Designing a nanobody against a ribonuclease P protein

The target is the protein component of ribonuclease P from a Hydrogenedentes bacterium, part of the enzyme that trims the 5′ end of precursor tRNAs.

Target sequence: MPGIFGFPKKYRLRKKKEFDYVFKNGKRISGRGLVCYWLEDESMGYKLGIVVPRKVGCAVVRNRIKRYIREYYRLHRPFFKKVGALIVVARPQVGEWTHREIDAELDSLLKQEGILDG

Starting nanobody sequence: EVQLLESGGGLVQPGGSLRLSCAASGRTSSLYLMGWFRQAPGKGREFVATIDLDLDITYYGDSVKGRFTISRDNSKNTAYLQMNSLRAEDTAVYYCAADSSSTTTVSDVSGYNYWGQGTQVTVSS

Structure prediction before any mutation:
């Protein structure tokens, strides 16, 4: 499964200023376990930031949740109807979620906001 | 419904400090964001600071970053704005704002459902 672990550096939201900008100016889209911040911005291009706080679980759990989110983004980004930055923040209960539960909520939130076709 | 009640405004000298409080009552368990906007005479409402009640992420307007600190109590029913190093341009009516919707833009006045009546902050020698 080589593609599951691959995540090009060009899609990474890196700098604190970039995170702060997206958090403040992006649209906050709240779900049951995930909170998305979406900022439509063609000059930034496609960017993904992931925040999985320590309350979600131990390092193994947090890394697994990050992998699920990165894989979802890699597979669905080509079908985005808009260009912009996405930050995904996990609430503590997400540590117990399956890959399918994370995919389903990301689908719901991104389709609700027209980032993906419903 | 949610009601917001601000307190802590007043007159202070430049360089001084002031602490605002915003108490929320009613259906407060539905709130995601609590924060502050301010309105100086003849101007629109300017974003000051907001705290995400779930994630404890804080957001600040560029003009107050480094000088103001937003926080909340453990109940998540009260937000506080600690204002340090106050300047004349901080003079305004400060409005508490809160949001319970599933989508909003944190720095946008139109993204907030609930508003307090405001408290005056005056910075003058």
């Amino acid at each position: 499964m080589p593609g599951i672990f691959g995540f090009p550096k060009k899609y990474r939201l890196r700098k604190k200023k970039e995170f702060d900008y997206v958090f403040k100016n992006g649209k906050r889209i709240s779900g049951r376990g995930l909170v998305c911040y979406w900022l439509e911005d063609e000059s930034m291009g496609y960017k993904l930031g992931i925040v999985v706080p320590r309350k979600v679980g131990c390092a193994v759990v947090r890394n697994r949740i990050k992998r699920y989110i990165r894989e979802y983004y890699r597979l669905h980004r080509p079908f985005f109807k808009k260009v912009g930055a996405l930050i995904v923040v996990a609430r503590p209960q997400v540590g117990e979620w399956t890959h399918r539960e994370i995919d389903a909520e990301l689908d719901s939130l991104l389709k609700q906001e027209g980032i993906l076709d419903g | 419904e949610v009601q917001l009640l601000e307190s802590g405004g007043g007159l202070v000298q430049p360089g001084g400090s002031l602490r605002l409080s915003c108490a929320a009552s009613g259906r407060t368990s539905s709130l995601y964001l609590m924060g502050w906007f301010r309105q100086a005479p003849g101007k629109g409402r300017e974003f000051v600071a907001t705290i995400d009640l779930d994630l404890d992420i804080t957001y600040y307007g560029d003009s107050v970053k480094g000088r103001f600190t937003i926080s909340r109590d453990n109940s998540k029913n009260t937000a506080y704005l600690q204002m340090n190093s106050l300047r004349a341009e901080d003079t305004a009516v400060y409005y508490c704002a809160a949001d319970s919707s599933s989508t909003t833009t944190v720095s946008d006045v139109s993204g907030y459902n609930y508003w307090g009546q405001g408290t005056q902050v005056t910075v003058s020698s």

The site on the target spans a helix bearing D20, F23, K24 and N25, strands bearing K27 to S30, V35, Y37 and V89, and nearby residues including R91 and E113. Numbering runs sequentially along each chain and follows no antibody scheme. Every structure and binding outcome here is a prediction, with no experimental measurement behind it. Each trial alters the binder and is compared with the template, the best design so far.

1. Is D54->F + S102->G likely to make the binder stickier toward the target? Result: No, likely far less sticky. In the template, CDR2's D54 forms a salt bridge with target R91, and CDR3's S102 shares a backbone hydrogen bond with target S30. The variant has no reliable pose. Removing the charge or loosening the loop with glycine could each be costly, but this trial cannot separate them.

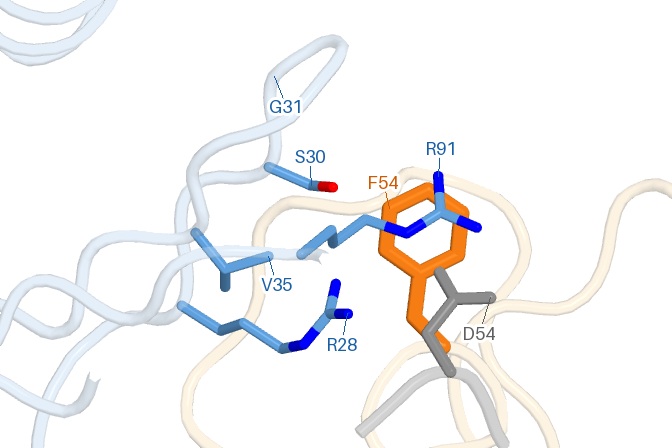
D54->F near target R28, S30, V35 and R91, with the old side chain gray, the new one orange and target residues blue, as in all the close-ups. Each close-up shows one of several predicted models, with close polar atoms joined by dashes; the description keeps to bonds found in a majority of the models.

2. Does S102->T damage binding to the target? Result: It doesn't; predicted binding improves. Threonine adds a methyl group and makes the same backbone hydrogen bond with target S30, so the contacts do not explain the gain. T102 enters the template.

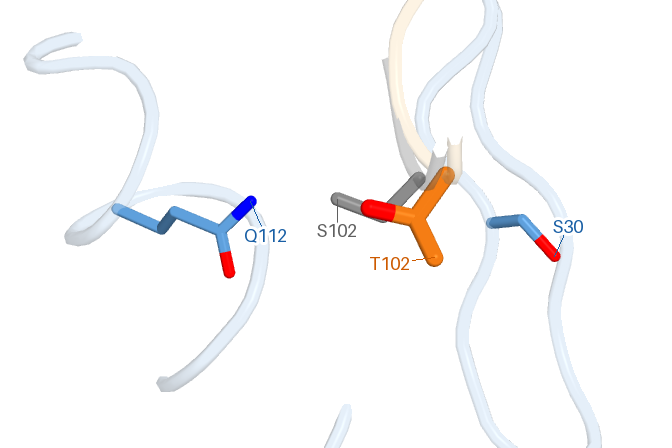
S102->T beside target S30 and Q112.

3. Is D52->E an upgrade over the template? Result: No, it is a predicted downgrade. Both acids at this CDR2 position form a salt bridge with target R28 and a hydrogen bond with target Y37. Glutamate also packs against that arginine, and new contacts appear elsewhere, including a salt bridge from binder D56 to target K55. These additions do not account for the loss; perhaps the longer side chain fits with more strain.

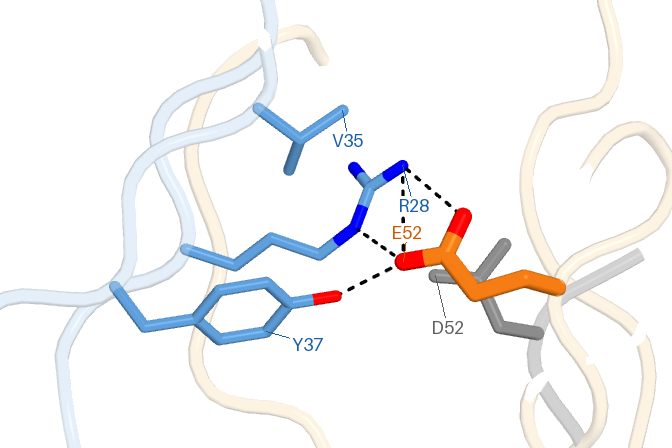
D52->E with target R28, V35 and Y37.

4. What is the net effect of L55->W on binding? Result: A large predicted loss. The template's leucine, in CDR2, rests on target V35 and V89, a hydrophobic patch on the strands. With tryptophan, no dependable binding mode emerges. Its broad, rigid ring is probably too bulky for the space.

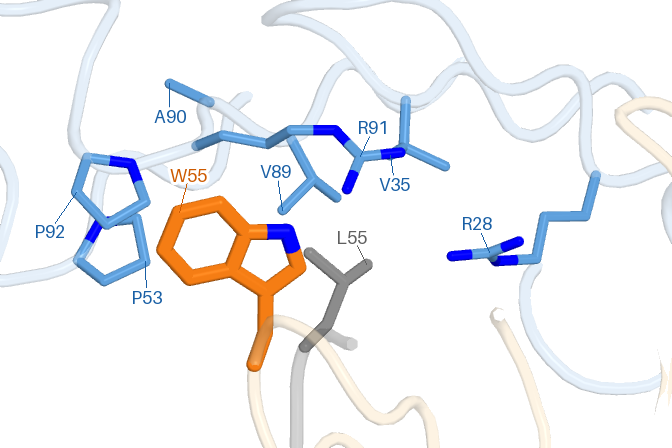
L55->W among target V35, P53, V89 and R91.

5. Is L33->H likely to make the binder stickier? Result: No, likely much less sticky. L33, in CDR1, only grazes target R28, yet the histidine variant cannot be placed on the target with confidence. So light a contact hardly explains the drop. Leucine may help support the neighboring binder loops in a way that a polar ring cannot.

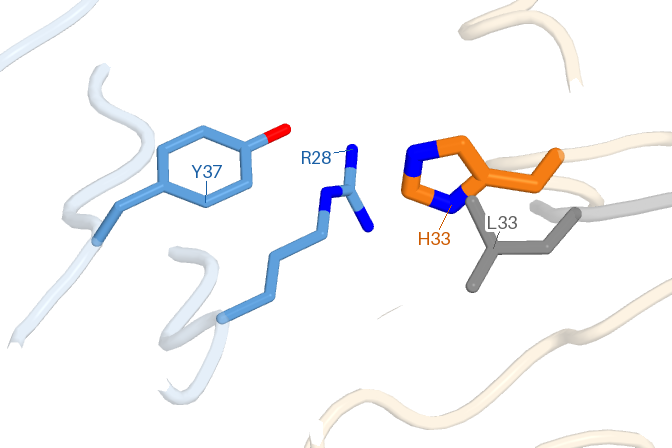
L33->H near target R28 and Y37.

6. Does D54->W damage binding? Result: It does; predicted binding suffers badly. In the current template, D54 forms salt bridges with target R28 and R91 and also packs against the latter. The tryptophan variant has no trustworthy pose. Both aromatic replacements tried here fare poorly, and this one comes alone, suggesting that a small acid suits these arginines better than a large neutral ring.

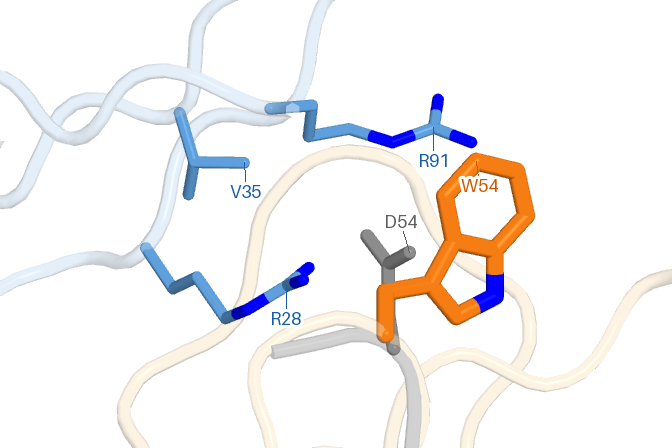
D54->W with target R28, V35 and R91.

7. Is Y59->L an upgrade over the template? Result: No, it is predicted to be a sideways move. The CDR2 tyrosine packs against target F23 and Y37 and hydrogen-bonds to the latter. Leucine keeps F23, gives up Y37 and touches target K24, while binder S107 loses its hydrogen bond to target N25. Hydrophobic cover of F23 may matter more than the hydroxyl. The template keeps Y59.

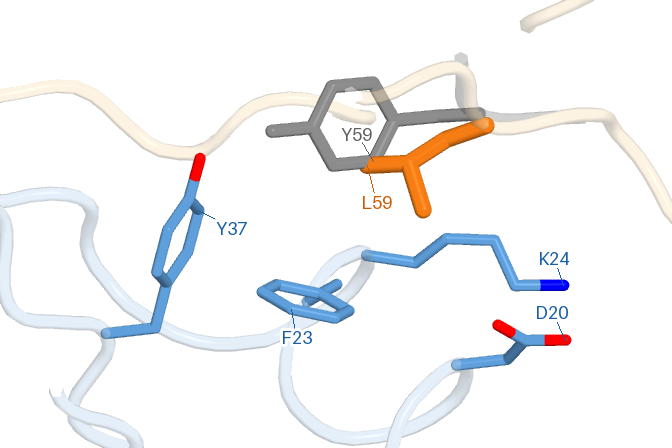
Y59->L beside target D20, F23, K24 and Y37.

8. What is the net effect of L55->Y? Result: A large net loss in predicted binding. Leucine's packing on target V35 and V89 gives way to a complex with no credible pose. As with tryptophan, the likely difficulty is fitting an aromatic ring where a compact aliphatic side chain sits.

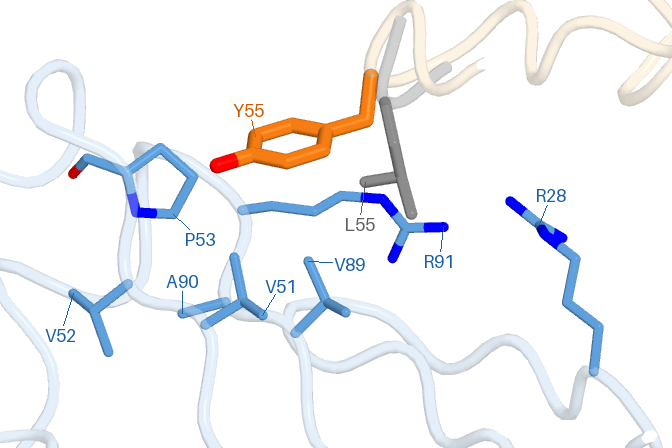
L55->Y, laid onto the template's pose, near target R28, P53, V89 and R91.

9. Is T102->K + T105->I likely to make the binder stickier? Result: Yes, likely stickier. In CDR3, K102 keeps the backbone hydrogen bond to target S30. I105 packs on target N25, as threonine does, and also reaches target K27, whose long hydrocarbon stem can suit a nonpolar neighbor. That contact is a plausible contributor, but neither substitution is tested alone. Both are carried forward.

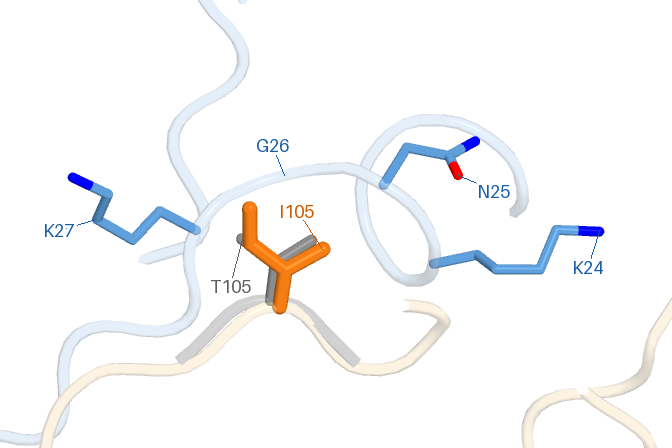
T105->I beside target K24, N25, G26 and K27.

10. Does I57->M damage binding? Result: It doesn't; computed binding improves. Both side chains at this CDR2 position pack on target F23, and binder Y59 stops packing on target Y37. The contacts offer no clear reason for the gain, though flexible methionine may settle more comfortably against the aromatic ring. M57 joins the template.

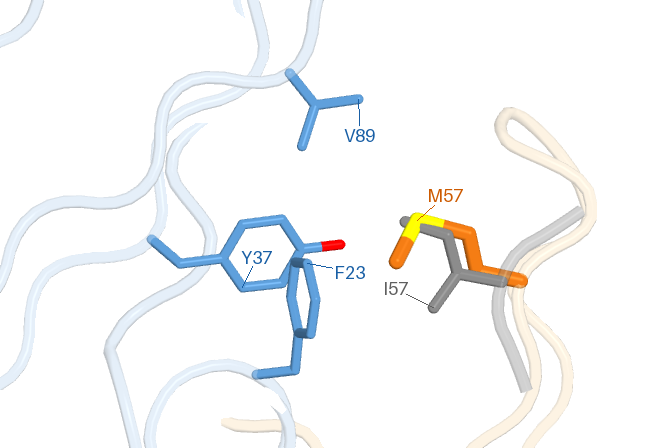
I57->M with target F23, Y37 and V89.

11. Is T103->V an upgrade over the template? Result: Yes, a predicted upgrade. In CDR3, threonine packs only on target K27, whereas valine also reaches target I29 and E113. The two side chains are similar in shape, but valine has a methyl in place of the hydroxyl, which probably suits I29 and the nonpolar stems of the charged residues. V103 is carried forward.

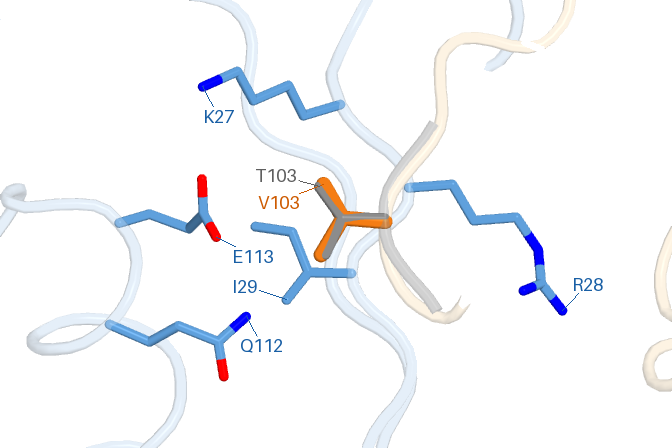
T103->V among target K27, I29, Q112 and E113.

12. What is the net effect of T104->D? Result: A net loss in predicted binding. Aspartate retains this CDR3 position's backbone hydrogen bond to target R28 and adds packing and a salt bridge with it. Binder L33 also packs on that arginine, and binder D56 pairs with target K55. However, binder D52 loses its hydrogen bond to target Y37, and binder D54 loses its bridge to R28 and its packing on target R91. The new acid seems to compete for an arginine that CDR2 already engages.

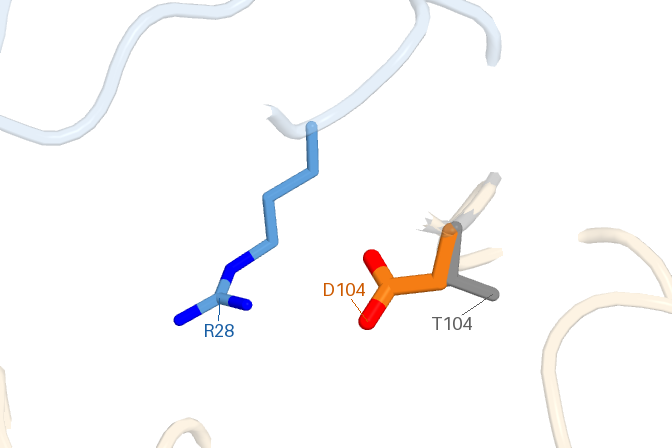
T104->D beside target R28.

13. Is L33->V likely to make the binder stickier? Result: No, likely less sticky. Leucine brushes target R28, while the shorter valine makes no lasting contact with the target, and binder V106 loses its packing on target K24. Together with the histidine result, this suggests that leucine's shape matters indirectly, perhaps by helping to position CDR3.

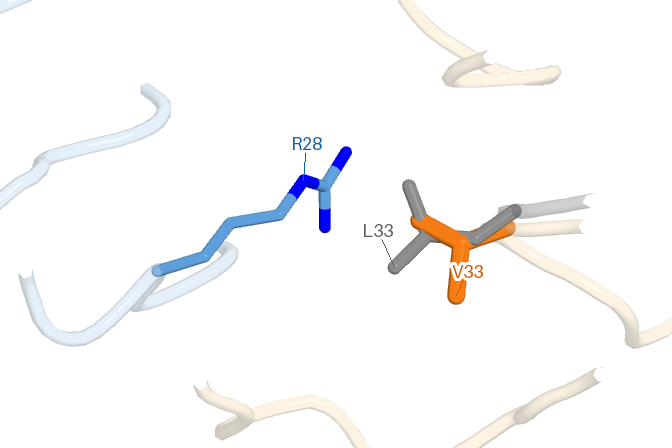
L33->V near target R28.

14. Does V106->L damage binding? Result: It doesn't; predicted binding is about the same. The larger CDR3 side chain keeps its packing on target K24 and adds target F23. Meanwhile, binder Y59 loses its hydrogen bond to target Y37, and binder K65 trades a like-charge neighbor, target K16, for another, target K24. Gains and losses may cancel. The template keeps V106.

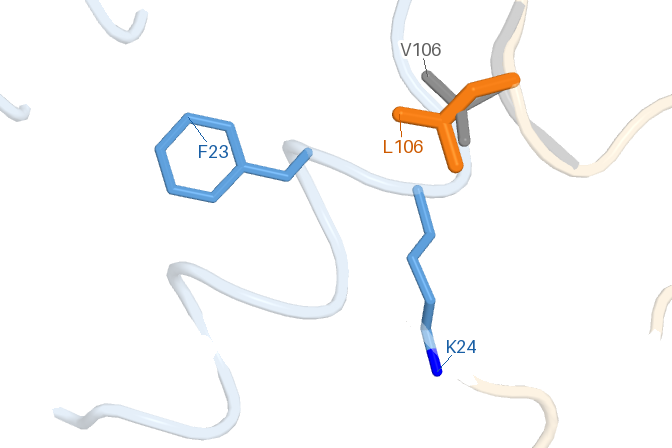
V106->L with target F23 and K24.

15. Is L55->M + V103->G an upgrade over the template? Result: No, it is a steep predicted downgrade. Binder L55 packs on target V35, Y37 and V89; methionine keeps only V89 and adds target R91. Glycine gives up valine's packing on target K27, I29 and E113 and makes a backbone hydrogen bond with target R28. Binder Y59 regains packing on Y37, but binder K102 loses its backbone bond to target S30. Both positions shed hydrophobic contacts, so either substitution, or both, could be responsible.

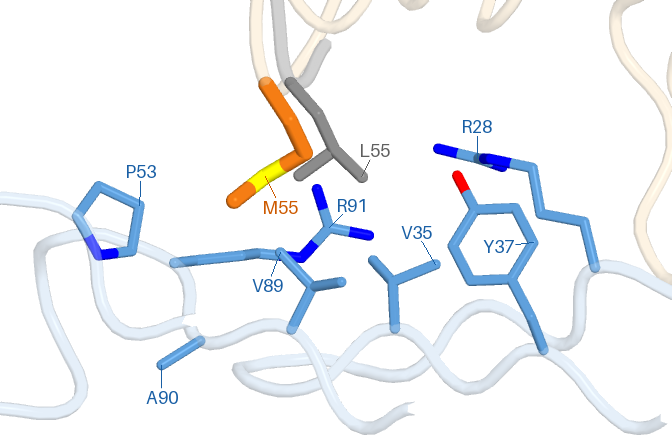
L55->M among target V35, Y37, V89 and R91.

16. What is the net effect of Y32->F? Result: No net effect is predicted. The CDR1 tyrosine packs on target R28 and S30, and phenylalanine touches the same residues more faintly. The hydroxyl appears to contribute little. Y32 stays.

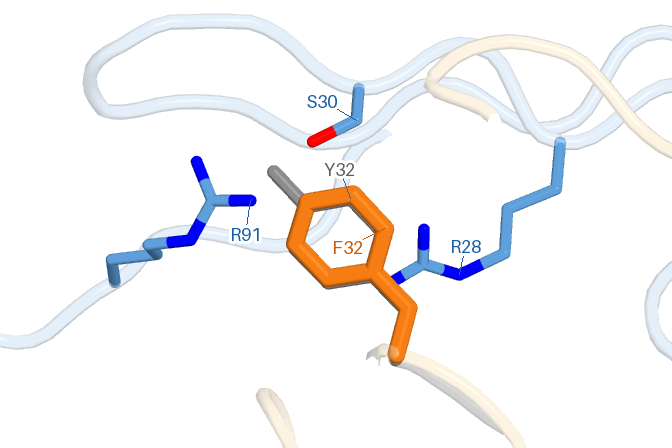
Y32->F near target R28, S30 and R91.

The best design overall carries I57->M + S102->K + T103->V + T105->I relative to the start. It is predicted to bind far better than the starting nanobody, and its interface is modelled with confidence.

Final nanobody sequence: EVQLLESGGGLVQPGGSLRLSCAASGRTSSLYLMGWFRQAPGKGREFVATIDLDLDMTYYGDSVKGRFTISRDNSKNTAYLQMNSLRAEDTAVYYCAADSSKVTIVSDVSGYNYWGQGTQVTVSS

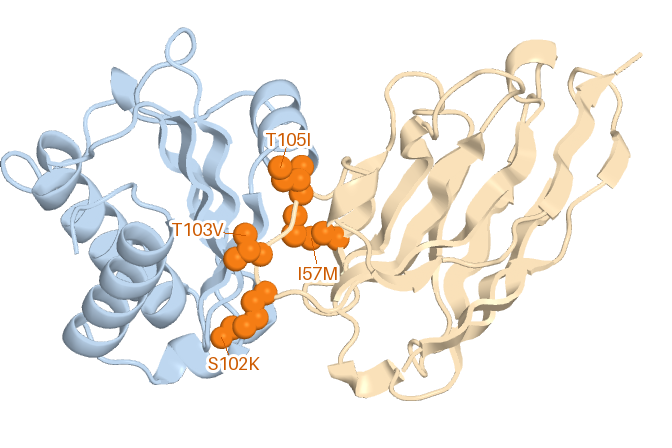
The whole final complex, with the target pale blue, the binder pale orange and side chains that differ from the start as orange spheres.

Against this target, the predictions favor short acids at binder positions 52 and 54, facing target R28 and R91, and leucine at 55 on the patch formed by target V35, Y37 and V89. Methionine at binder 57 suits target F23, and leucine is preferred at 33 despite its minimal contact. In CDR3, they favor backbone hydrogen bonds from positions 102, 104 and 107 to target S30, R28 and K24, with valine at 103 against target K27 and I29. Lysine at 102 and isoleucine at 105 are supported only as a pair. Binder framework residues F47, Y60 and D62 also meet target K24, and binder K65 pairs with target D20, but these go untested.

Binder positions 32, 59 and 106 tolerate the hydrophobic alternatives tried, without predicted gain. The predictions argue against aromatic rings at 54 or 55, a longer acid at 52, an extra acid at 104, and histidine or valine at 33. Overall, they favor well-fitted nonpolar side chains around the existing salt bridges and backbone bonds over further charges crowded onto target R28.